# Designing a minibinder against Mini-ribonuclease 3

The target is Mini-ribonuclease 3 from Bacillota.

Target sequence: MNPAQANVTALAFLGDAVYELYIRSMVYGGLSNGGKADLMHKKAIKYVRAESQARAIKQMMNGFLTEEELGLVKRARNHKTPNRSRSAGAVEYRLATAFEALVGFLHASGDDERVRAIMSKAVEIIKEE

Starting binder: SDDDEDDEDDAEWLVRVMASIIKIFLKELAENEDDPFLREVLIELLIKYLAKFKERMREARAQ

Folding the sequences together gives this model.
């Protein structure tokens, strides 16, 4: 088995869950008193939607990532890319998958400090929209 | 061996991943016993990930 190729899809699944948990804890932690749940749901969606993840990882590829992280992101982004389909949705989902694969990889590696730095940077980028 | 596709989700990796997801969600639920809104959201998300896991396992086994 090729762990790098097989791991991208599984790592993205793990990263999706790790990031979602991070975002929900951040957003709902500020409203633990049972405030406006619908508003908090909308806030969480802003951070977890593919468009936001894609924008965050695209920016992070410009100098925030280590060489190893960048290599993983590039491989995940280019996996099975439709060669004639260039809709924003298709590119967005590939980039969002790459972001999730990075989060999953760092979590599975036990690098708690780095995975939090990646997720915190993504929040920073998305919040400034 | 006759492995034709390395692009499929590995069932073994998928099970390991799902076990990790269950573990982190249960930990968060236990740590937030006094926050019923967060707990409800986390339970709904865990159900969502279990459904995704079930579907991905079906796809992996069909190969």
């Amino acid at each position: 088995m090729n762990p790098a190729q097989a791991n991208v899809t599984a790592l993205a699944f793990l990263g999706d869950a790790v990031y979602e948990l991070y975002i929900r804890s951040m957003v709902y932690g500020g409203l633990s008193n049972g405030g406006k749940a619908d508003l908090m749901h909308k806030k969480a969606i802003k951070y977890v939607r593919a468009e936001s993840q894609a924008r965050a990882i695209k920016q992070m590829m410009n100098g925030f990532l280590t060489e190893e992280e960048l290599g993983l992101v590039k491989r995940a982004r280019n996996h099975k890319t439709p060669n004639r389909s260039r809709s924003a949705g298709a590119v967005e989902y590939r980039l969002a998958t790459a972001f999730e694969a990075l989060v999953g990889f760092l979590h599975a590696s036990g690098d708690d400090e780095r995975v939090r730095a990646i997720m915190s940077k993504a929040v920073e980028i998305i919040k400034e929209e | 061996s006759d492995d034709d596709e390395d692009d499929e989700d590995d069932a073994e990796w998928l099970v390991r991943v799902m076990a990790s997801i269950i573990k982190i969600f249960l930990k968060e639920l236990a740590e937030n016993e006094d926050d019923p809104f967060l707990r409800e959201v986390l339970i709904e998300l865990l159900i969502k990930y279990l459904a995704k896991f079930k579907e991905r396992m079906r796809e992996a086994r069909a190969q």

Every structure and outcome described here is a computational prediction, not a measurement.

## 1. What does changing the binder's aspartate 10 to alanine do?

Predicted binding stays about the same. This first-helix position has no steady contact with the target as Asp or Ala, so removing the charge costs no evident interaction. The starting design remains the incumbent, the best design so far.

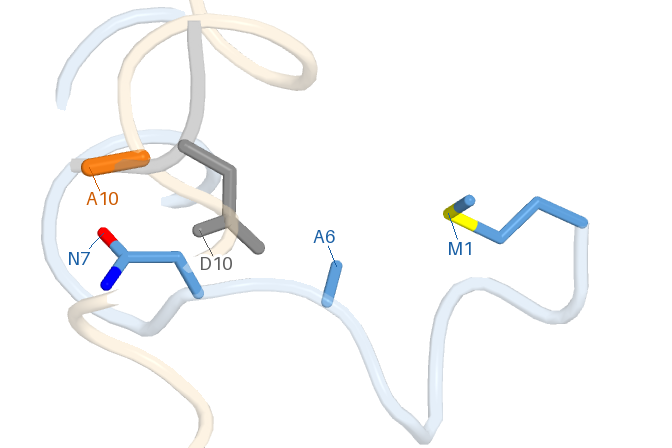
Aspartate 10 to alanine near target Met1, Ala6 and Asn7, with the old side chain gray, the new one orange and target residues blue. Each close-up shows one of several predicted models, with close polar atoms joined by dashes; the text follows the consensus of the predictions, so the two can differ.

## 2. What about switching aspartate 7 to lysine?

The modelled interaction is essentially unchanged. The substitution reverses a charge in the binder's first helix, but neither side chain finds a lasting partner on the target. Asp7 stays.

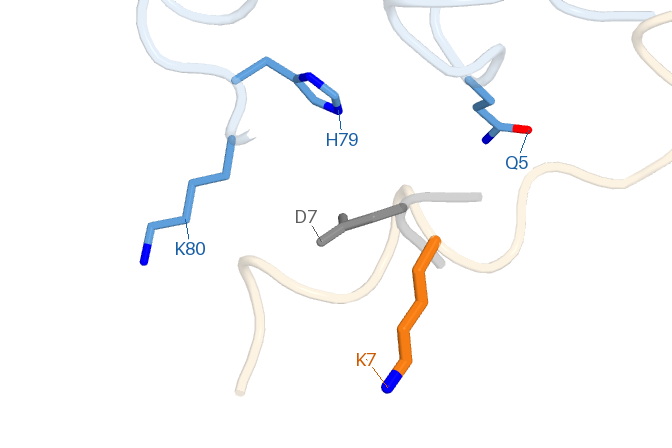
Aspartate 7 to lysine, with target Gln5, His79 and Lys80.

## 3. What follows from tryptophan 13 to serine, isoleucine 24 to tyrosine and valine 41 to phenylalanine?

This variant is predicted to bind worse and is dropped. In the binder's first helix, Ser13 keeps tryptophan's contact with target Asn7 but loses Met1, while Tyr24 adds target His107 to Val18 and Leu21. In the second helix, Phe41 adds target His41 to Arg24 and Tyr28. Binder Glu59 gains a salt bridge to target Arg84, but binder Arg56 also comes near that like charge. The added contacts bring no net benefit, and no single substitution can be blamed.

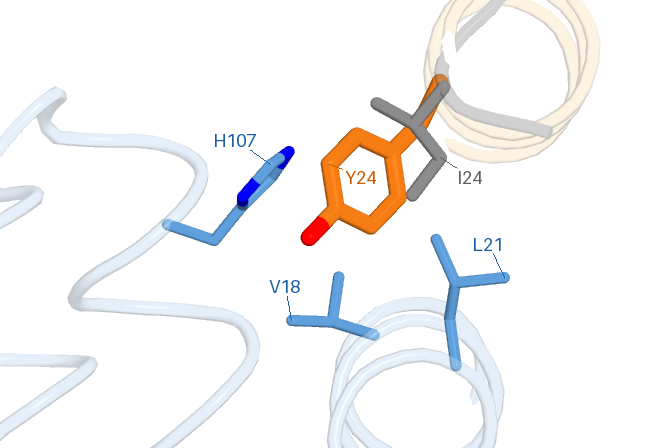
Isoleucine 24 to tyrosine, with target Val18, Leu21 and His107.

## 4. How does the binder fare with methionine 18 to isoleucine, aspartate 35 to proline and leucine 45 to arginine?

Predicted binding is far weaker, and the variant cannot be placed reliably on the target. In the incumbent, which stands, Met18 rests on target Phe13, the loop residue Asp35 grazes target Tyr28, and Leu45 lies against target Glu20 and Arg24. Arginine could be repelled by Arg24, or proline could distort the loop, but these remain guesses.

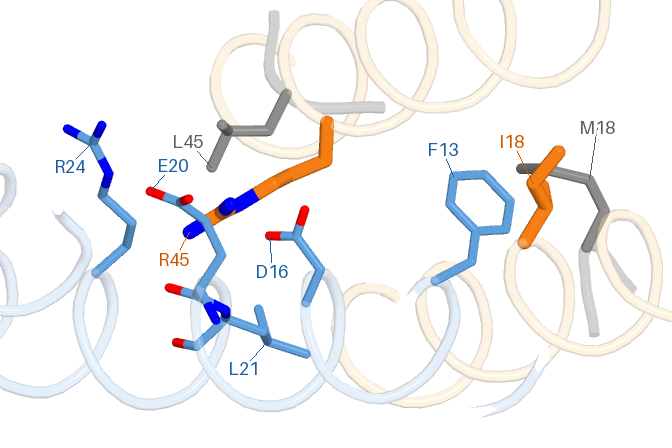
Leucine 45 to arginine and methionine 18 to isoleucine, laid onto the incumbent's pose, with target Phe13, Asp16, Glu20, Leu21 and Arg24.

## 5. What happens on changing glutamate 28 to isoleucine?

The modelled interaction gets much weaker. Glu28, in the binder's first helix, lies against target Leu21 and hydrogen bonds to Ser25, whereas isoleucine keeps only the Leu21 contact. Binder Ile24, Phe37 and Leu38 also lose their respective contacts with target Val18, Gly34 and Tyr28, though binder Tyr49 gains a hydrogen bond to target Glu20. The bond to Ser25 may help seat this end of the binder, and Glu28 is retained.

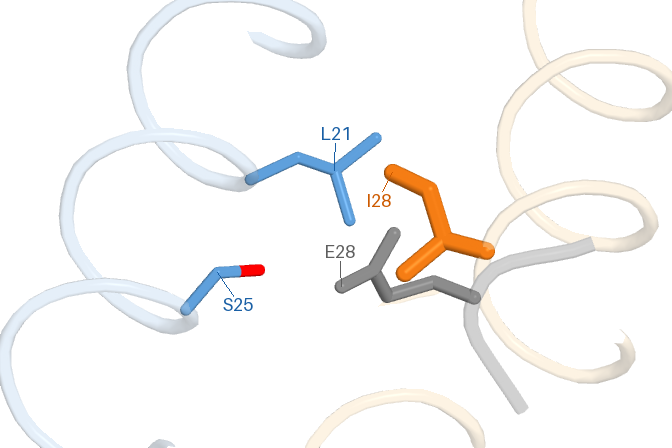
Glutamate 28 to isoleucine, with target Leu21 and Ser25.

## 6. What comes of isoleucine 21 to methionine, leucine 38 to aspartate and phenylalanine 53 to tyrosine?

The result is expected to be a much weaker binder and is discarded. Binder Ile21 nestles among target Phe13, Leu14 and Ala17, but methionine reaches only Phe13. Asp38 hardly meets target Tyr28, which leucine covers, while Tyr53 preserves the contact with target Phe13. Binder Leu42 also leaves target Leu21. Poorer hydrophobic packing along both helices is a plausible cause.

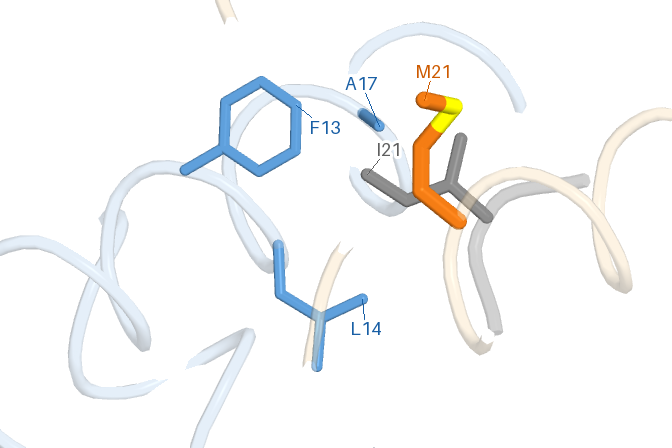
Isoleucine 21 to methionine, with target Phe13, Leu14 and Ala17.

## 7. What is the effect of phenylalanine 37 to tyrosine, phenylalanine 53 to isoleucine and arginine 56 to methionine?

Predicted binding is weaker, so these second-helix substitutions are left behind. Tyr37 exchanges target Gly34 for Tyr28, Gly35 and Ala37, and both Ile53 and Met56 stay on target Phe13. Elsewhere there are gains, including a hydrogen bond from binder Ser20 to target His107. However, binder Met18 leaves target Phe13, Ile21 leaves Leu14, and Lys52 loses its salt bridge to Asp16. These losses may outweigh the gains.

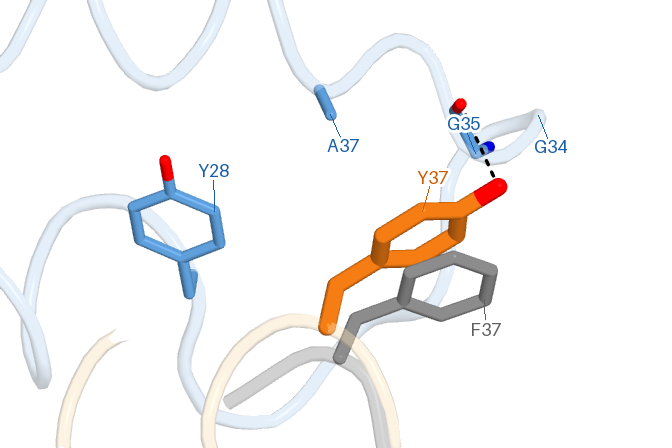
Phenylalanine 37 to tyrosine, with target Tyr28, Gly34, Gly35 and Ala37.

## 8. What does aspartate 9 to threonine do?

It makes no appreciable difference to predicted binding. Like binder positions 7 and 10, this site early in the first helix has no stable target contact before or after. The incumbent is unchanged.

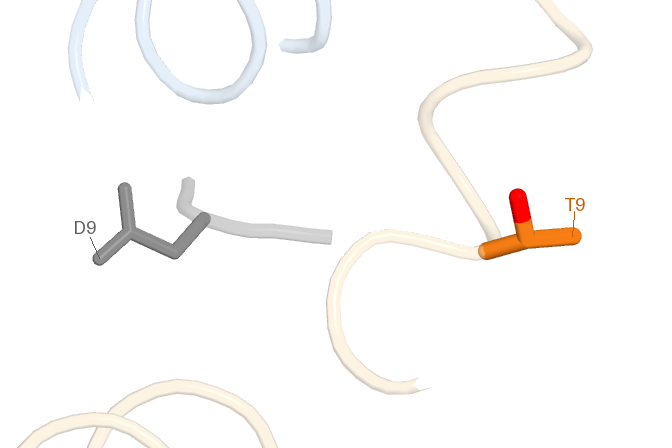
Aspartate 9 to threonine, with the old binder laid onto the new pose and no target residue close enough to draw.

## 9. How do phenylalanine 37 to arginine, leucine 42 to tyrosine and phenylalanine 53 to leucine play out?

The variant is predicted to bind far worse and is set aside. Arg37 leaves target Gly34 for Ala37 and a salt bridge with target Asp38. Tyr42 moves from target Leu21 to Arg24 and Tyr28, while Leu53 stays on target Phe13. The whole binder shifts, pulling its Val17 and Ile21 off Phe13. The new salt bridge and other fresh contacts apparently cannot compensate for the displaced hydrophobic face.

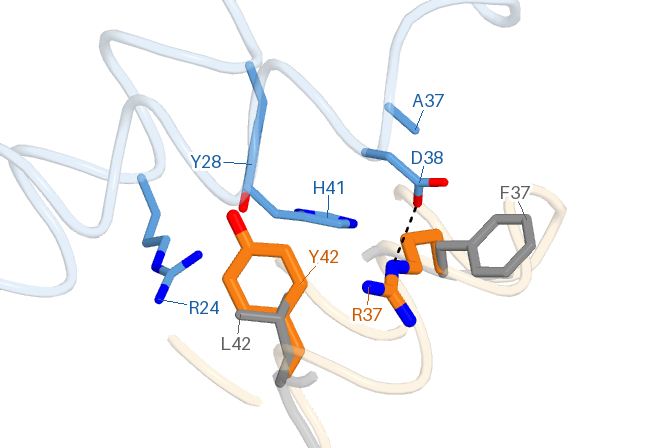
Phenylalanine 37 to arginine and leucine 42 to tyrosine, with the old binder laid onto the new pose and target Arg24, Tyr28, Ala37, Asp38 and His41 drawn.

## 10. What if aspartate 35 is changed to leucine?

Predicted binding is much weaker, and no trustworthy bound arrangement emerges. Asp35 only brushes target Tyr28, so its contacts do not explain the result. Aspartate often stabilizes turns, and it may shape the loop between the binder's helices, which would also fit the proline in variant 4. Asp35 stays.

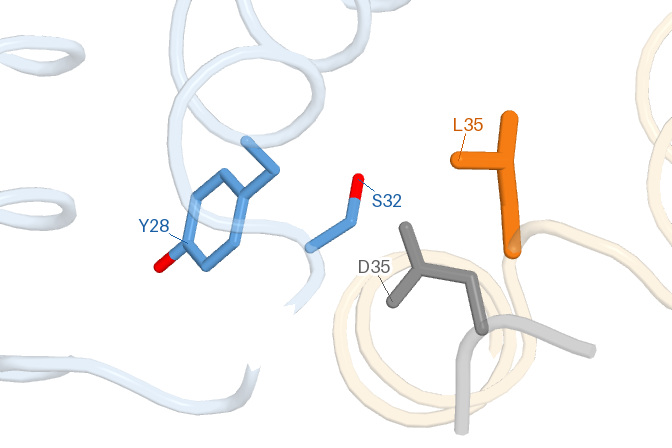
Aspartate 35 to leucine, laid onto the incumbent's pose, with target Tyr28 and Ser32.

## 11. How does the binder respond to arginine 56 to tryptophan?

The modelled interaction becomes far weaker. Arg56, late in the second helix, lies against target Phe13, and tryptophan keeps that contact while adding target Thr9. The contacts offer no clear explanation, although the large, rigid ring system may fit awkwardly here. The incumbent keeps its arginine.

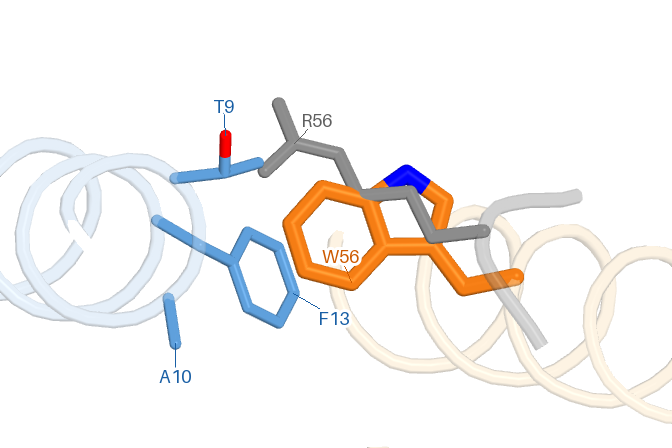
Arginine 56 to tryptophan, with target Thr9, Ala10 and Phe13.

## 12. What results from aspartate 7 to glycine, isoleucine 21 to glutamine and lysine 52 to arginine?

This variant is expected to be a far weaker binder, has no dependable position on the target, and is dropped. In the incumbent, Asp7 has no steady partner, Ile21 sits on target Phe13, Leu14 and Ala17, and Lys52 touches Phe13 and forms a salt bridge with target Asp16. A polar glutamine on that hydrophobic patch is a likely liability, but it is not tested alone.

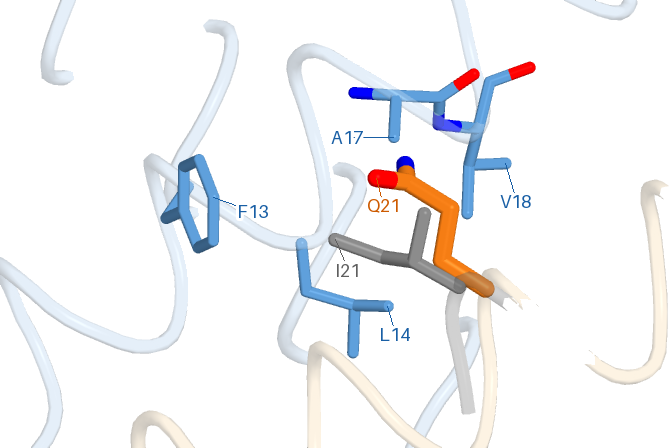
Isoleucine 21 to glutamine, laid onto the incumbent's pose, with target Phe13, Leu14, Ala17 and Val18.

## 13. What does phenylalanine 25 to tyrosine do?

Predicted binding is stronger, and this variant becomes the incumbent. Phe25, in the binder's first helix, rests on target Leu21. Tyrosine keeps that contact, extends to Ala17, and hydrogen bonds to the target backbone at Ala17 and Leu21. Binder Ile24 also gains target His107, and binder Leu38 gains target Arg24. The hydroxyl seems to add a polar anchor without sacrificing the ring's hydrophobic fit.

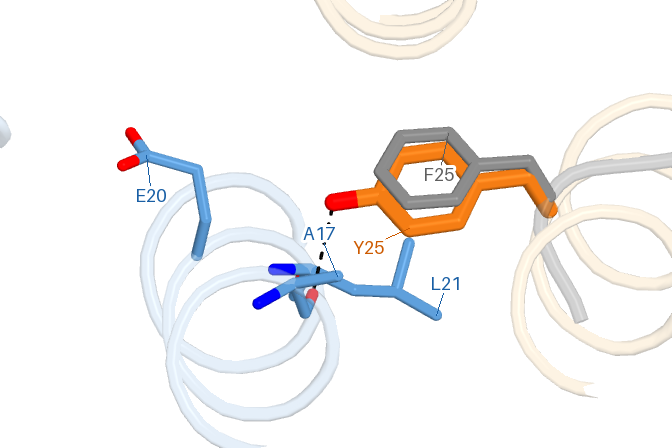
Phenylalanine 25 to tyrosine, with target Ala17, Glu20 and Leu21.

## 14. What comes of tryptophan 13 to leucine, valine 17 to isoleucine and phenylalanine 37 to leucine?

The variant is predicted to bind better and takes over as the incumbent, carrying Tyr25 with it. In the previous incumbent, Trp13 spreads over target Met1, Pro3, Asn7, Ala10 and Leu11, whereas Leu13 keeps just Asn7 and Ala10. The slightly larger Ile17 adds target Ala10 to Phe13 and Leu14. Leu37 stays on target Tyr28 and trades Asn33 and Ala37 for Met40. Binder Ser20 also gains a hydrogen bond to target His107. These aliphatic side chains may fit more snugly, but the credit belongs to the combination.

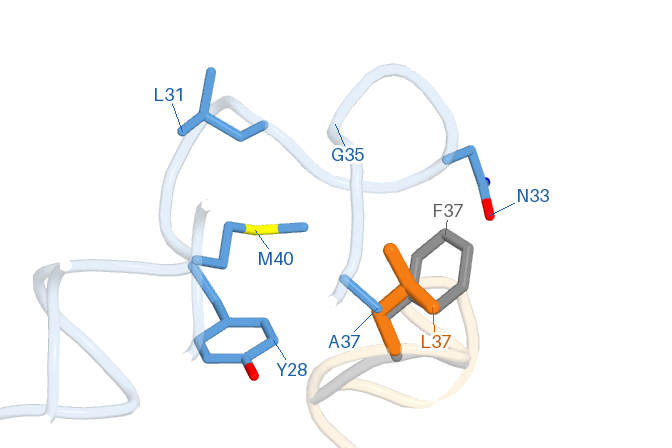
Phenylalanine 37 to leucine, with target Tyr28, Leu31, Asn33, Gly35, Ala37 and Met40.

## 15. What happens with aspartate 34 to glycine?

Predicted binding is about level with the incumbent's, so Asp34 stays. This loop residue only skims target Asn33, and glycine has no steady contact, while binder Leu38 picks up target Ser25. The side chain appears dispensable.

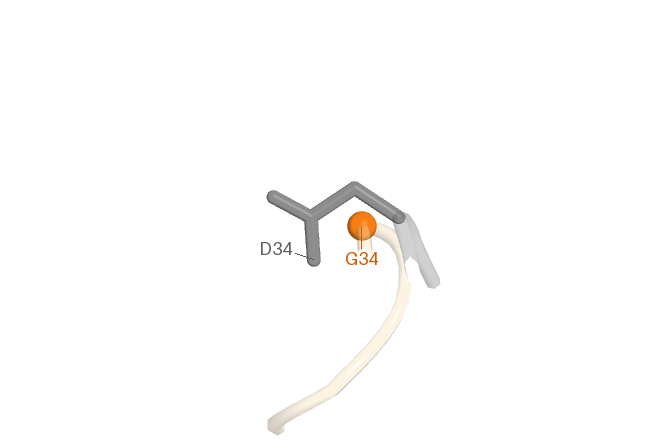
Aspartate 34 to glycine, with no target residue close enough to draw.

## 16. What about changing aspartate 2 to methionine?

The modelled interaction hardly changes, and the incumbent stands. Position 2 lies in the binder's N-terminal tail, where neither the charged nor the hydrophobic side chain settles against the target.

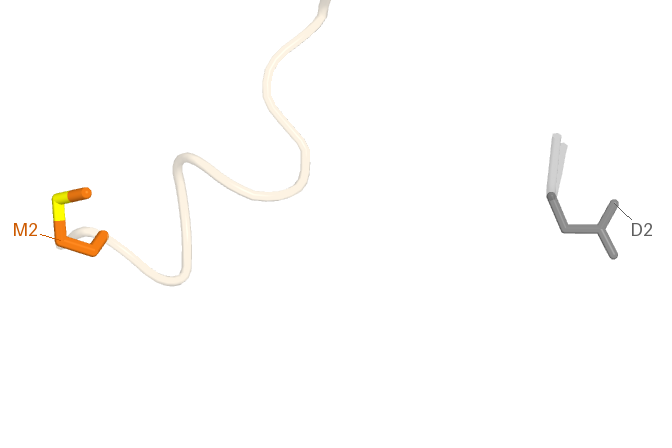
Aspartate 2 to methionine, with the old binder laid onto the new pose and no target residue close enough to draw.

## 17. How does the binder respond to arginine 56 to histidine?

It is predicted to bind about equally well, and Arg56 is kept. In the current incumbent, arginine touches target Phe13 and hydrogen bonds to the backbone of target Thr9. Histidine retains only the Phe13 contact, so neither that bond nor a full positive charge seems essential. Its smaller ring may be easier to accommodate than tryptophan's.

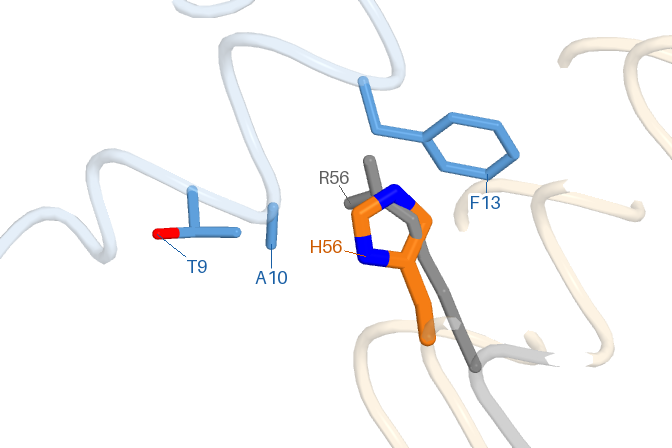
Arginine 56 to histidine, with target Thr9, Ala10 and Phe13.

## 18. What follows from aspartate 2 to methionine, serine 20 to threonine and glutamate 59 to aspartate?

Predicted binding is much the same, leaving the incumbent in place. Binder positions 2 and 59 have no steady target contact either way. In the first helix, Thr20 gives up serine's hydrogen bond to target His107 and leans on Leu14 instead, while binder Ile24 also leaves His107. The exchange may be even, or His107 may contribute little.

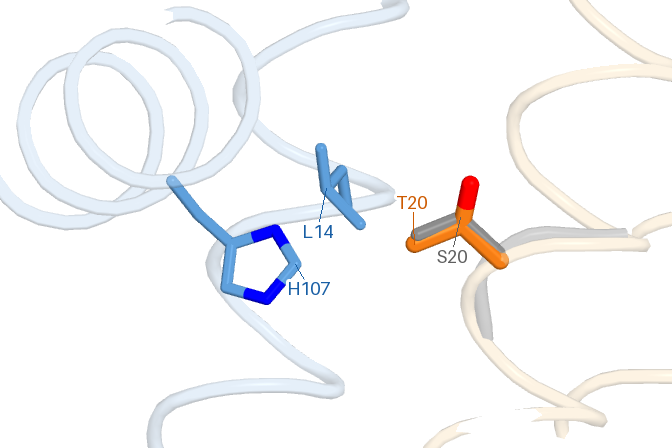
Serine 20 to threonine, with target Leu14 and His107.

## 19. What is the effect of glutamate 28 to leucine, leucine 37 to tyrosine and tyrosine 49 to histidine?

The modelled interaction gets far weaker, and the variant is discarded. Leu28 keeps target Leu21 but loses the hydrogen bond to Ser25, as isoleucine does in variant 5. Tyr37 stays on target Tyr28 and swaps Met40 for Gly34. Binder Tyr49 lies across target Phe13, Asp16 and Ala17 and hydrogen bonds to the side chain and backbone of Asp16, while the shorter histidine keeps only Ala17. Binder Tyr25 also loses its bond to the Ala17 backbone. A new salt bridge from binder Lys48 to target Glu20 apparently cannot replace these anchors.

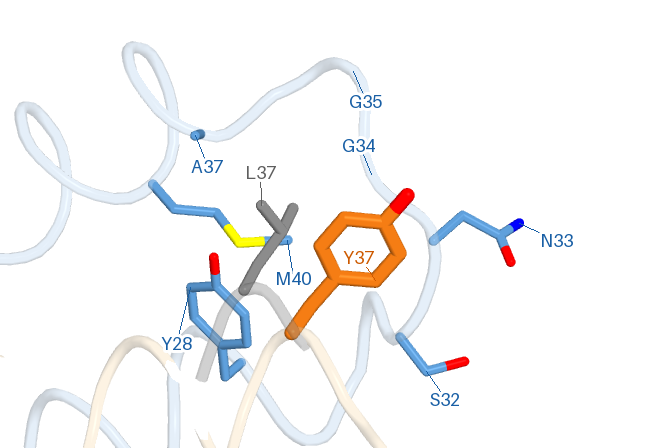
Leucine 37 to tyrosine, with target Tyr28, Ser32, Asn33, Gly34, Gly35, Ala37 and Met40.

## Which design is best overall, and what does this target want?

Variant 14 is the best, with a confidently modelled interface and stronger predicted binding than the start. It carries Leu13, Ile17, Tyr25 and Leu37.

Final binder: SDDDEDDEDDAELLVRIMASIIKIYLKELAENEDDPLLREVLIELLIKYLAKFKERMREARAQ

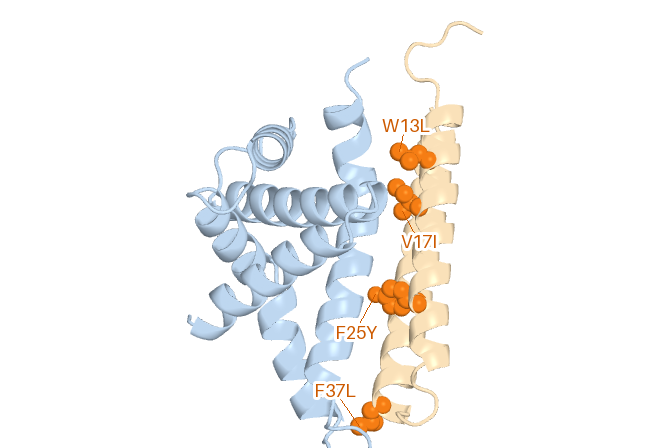
The final complex, with the target pale blue, the binder pale orange and the side chains that differ from the start as orange spheres.

The predictions favor two helices presenting a hydrophobic face to the target's Ala10, Phe13, Leu14, Ala17, Val18, Leu21 and Tyr28. Binder Ile17, Met18, Ile21 and Phe53 surround target Phe13, Ile24 and Leu42 cover Leu21, and Leu37, Leu38 and Val41 meet Tyr28. Leucines at binder positions 13 and 37 are favored in combination with Ile17.

They also favor side chains that combine packing with a polar bond: binder Tyr25 to the target backbone, Glu28 to target Ser25, and Tyr49 and Lys52 to target Asp16. Single substitutions support Tyr25 and Glu28, while the case for the others rests on contacts and combined changes.

The predictions argue against aliphatic replacements for binder Glu28, leucine at 35 and tryptophan at 56, and less certainly against polar residues at 21 and 38. Binder positions 2, 7, 9, 10 and 34 tolerate the single substitutions tried but offer no predicted gain. Extra contacts alone are a poor guide, especially when they come at the expense of the hydrophobic face or its polar anchors.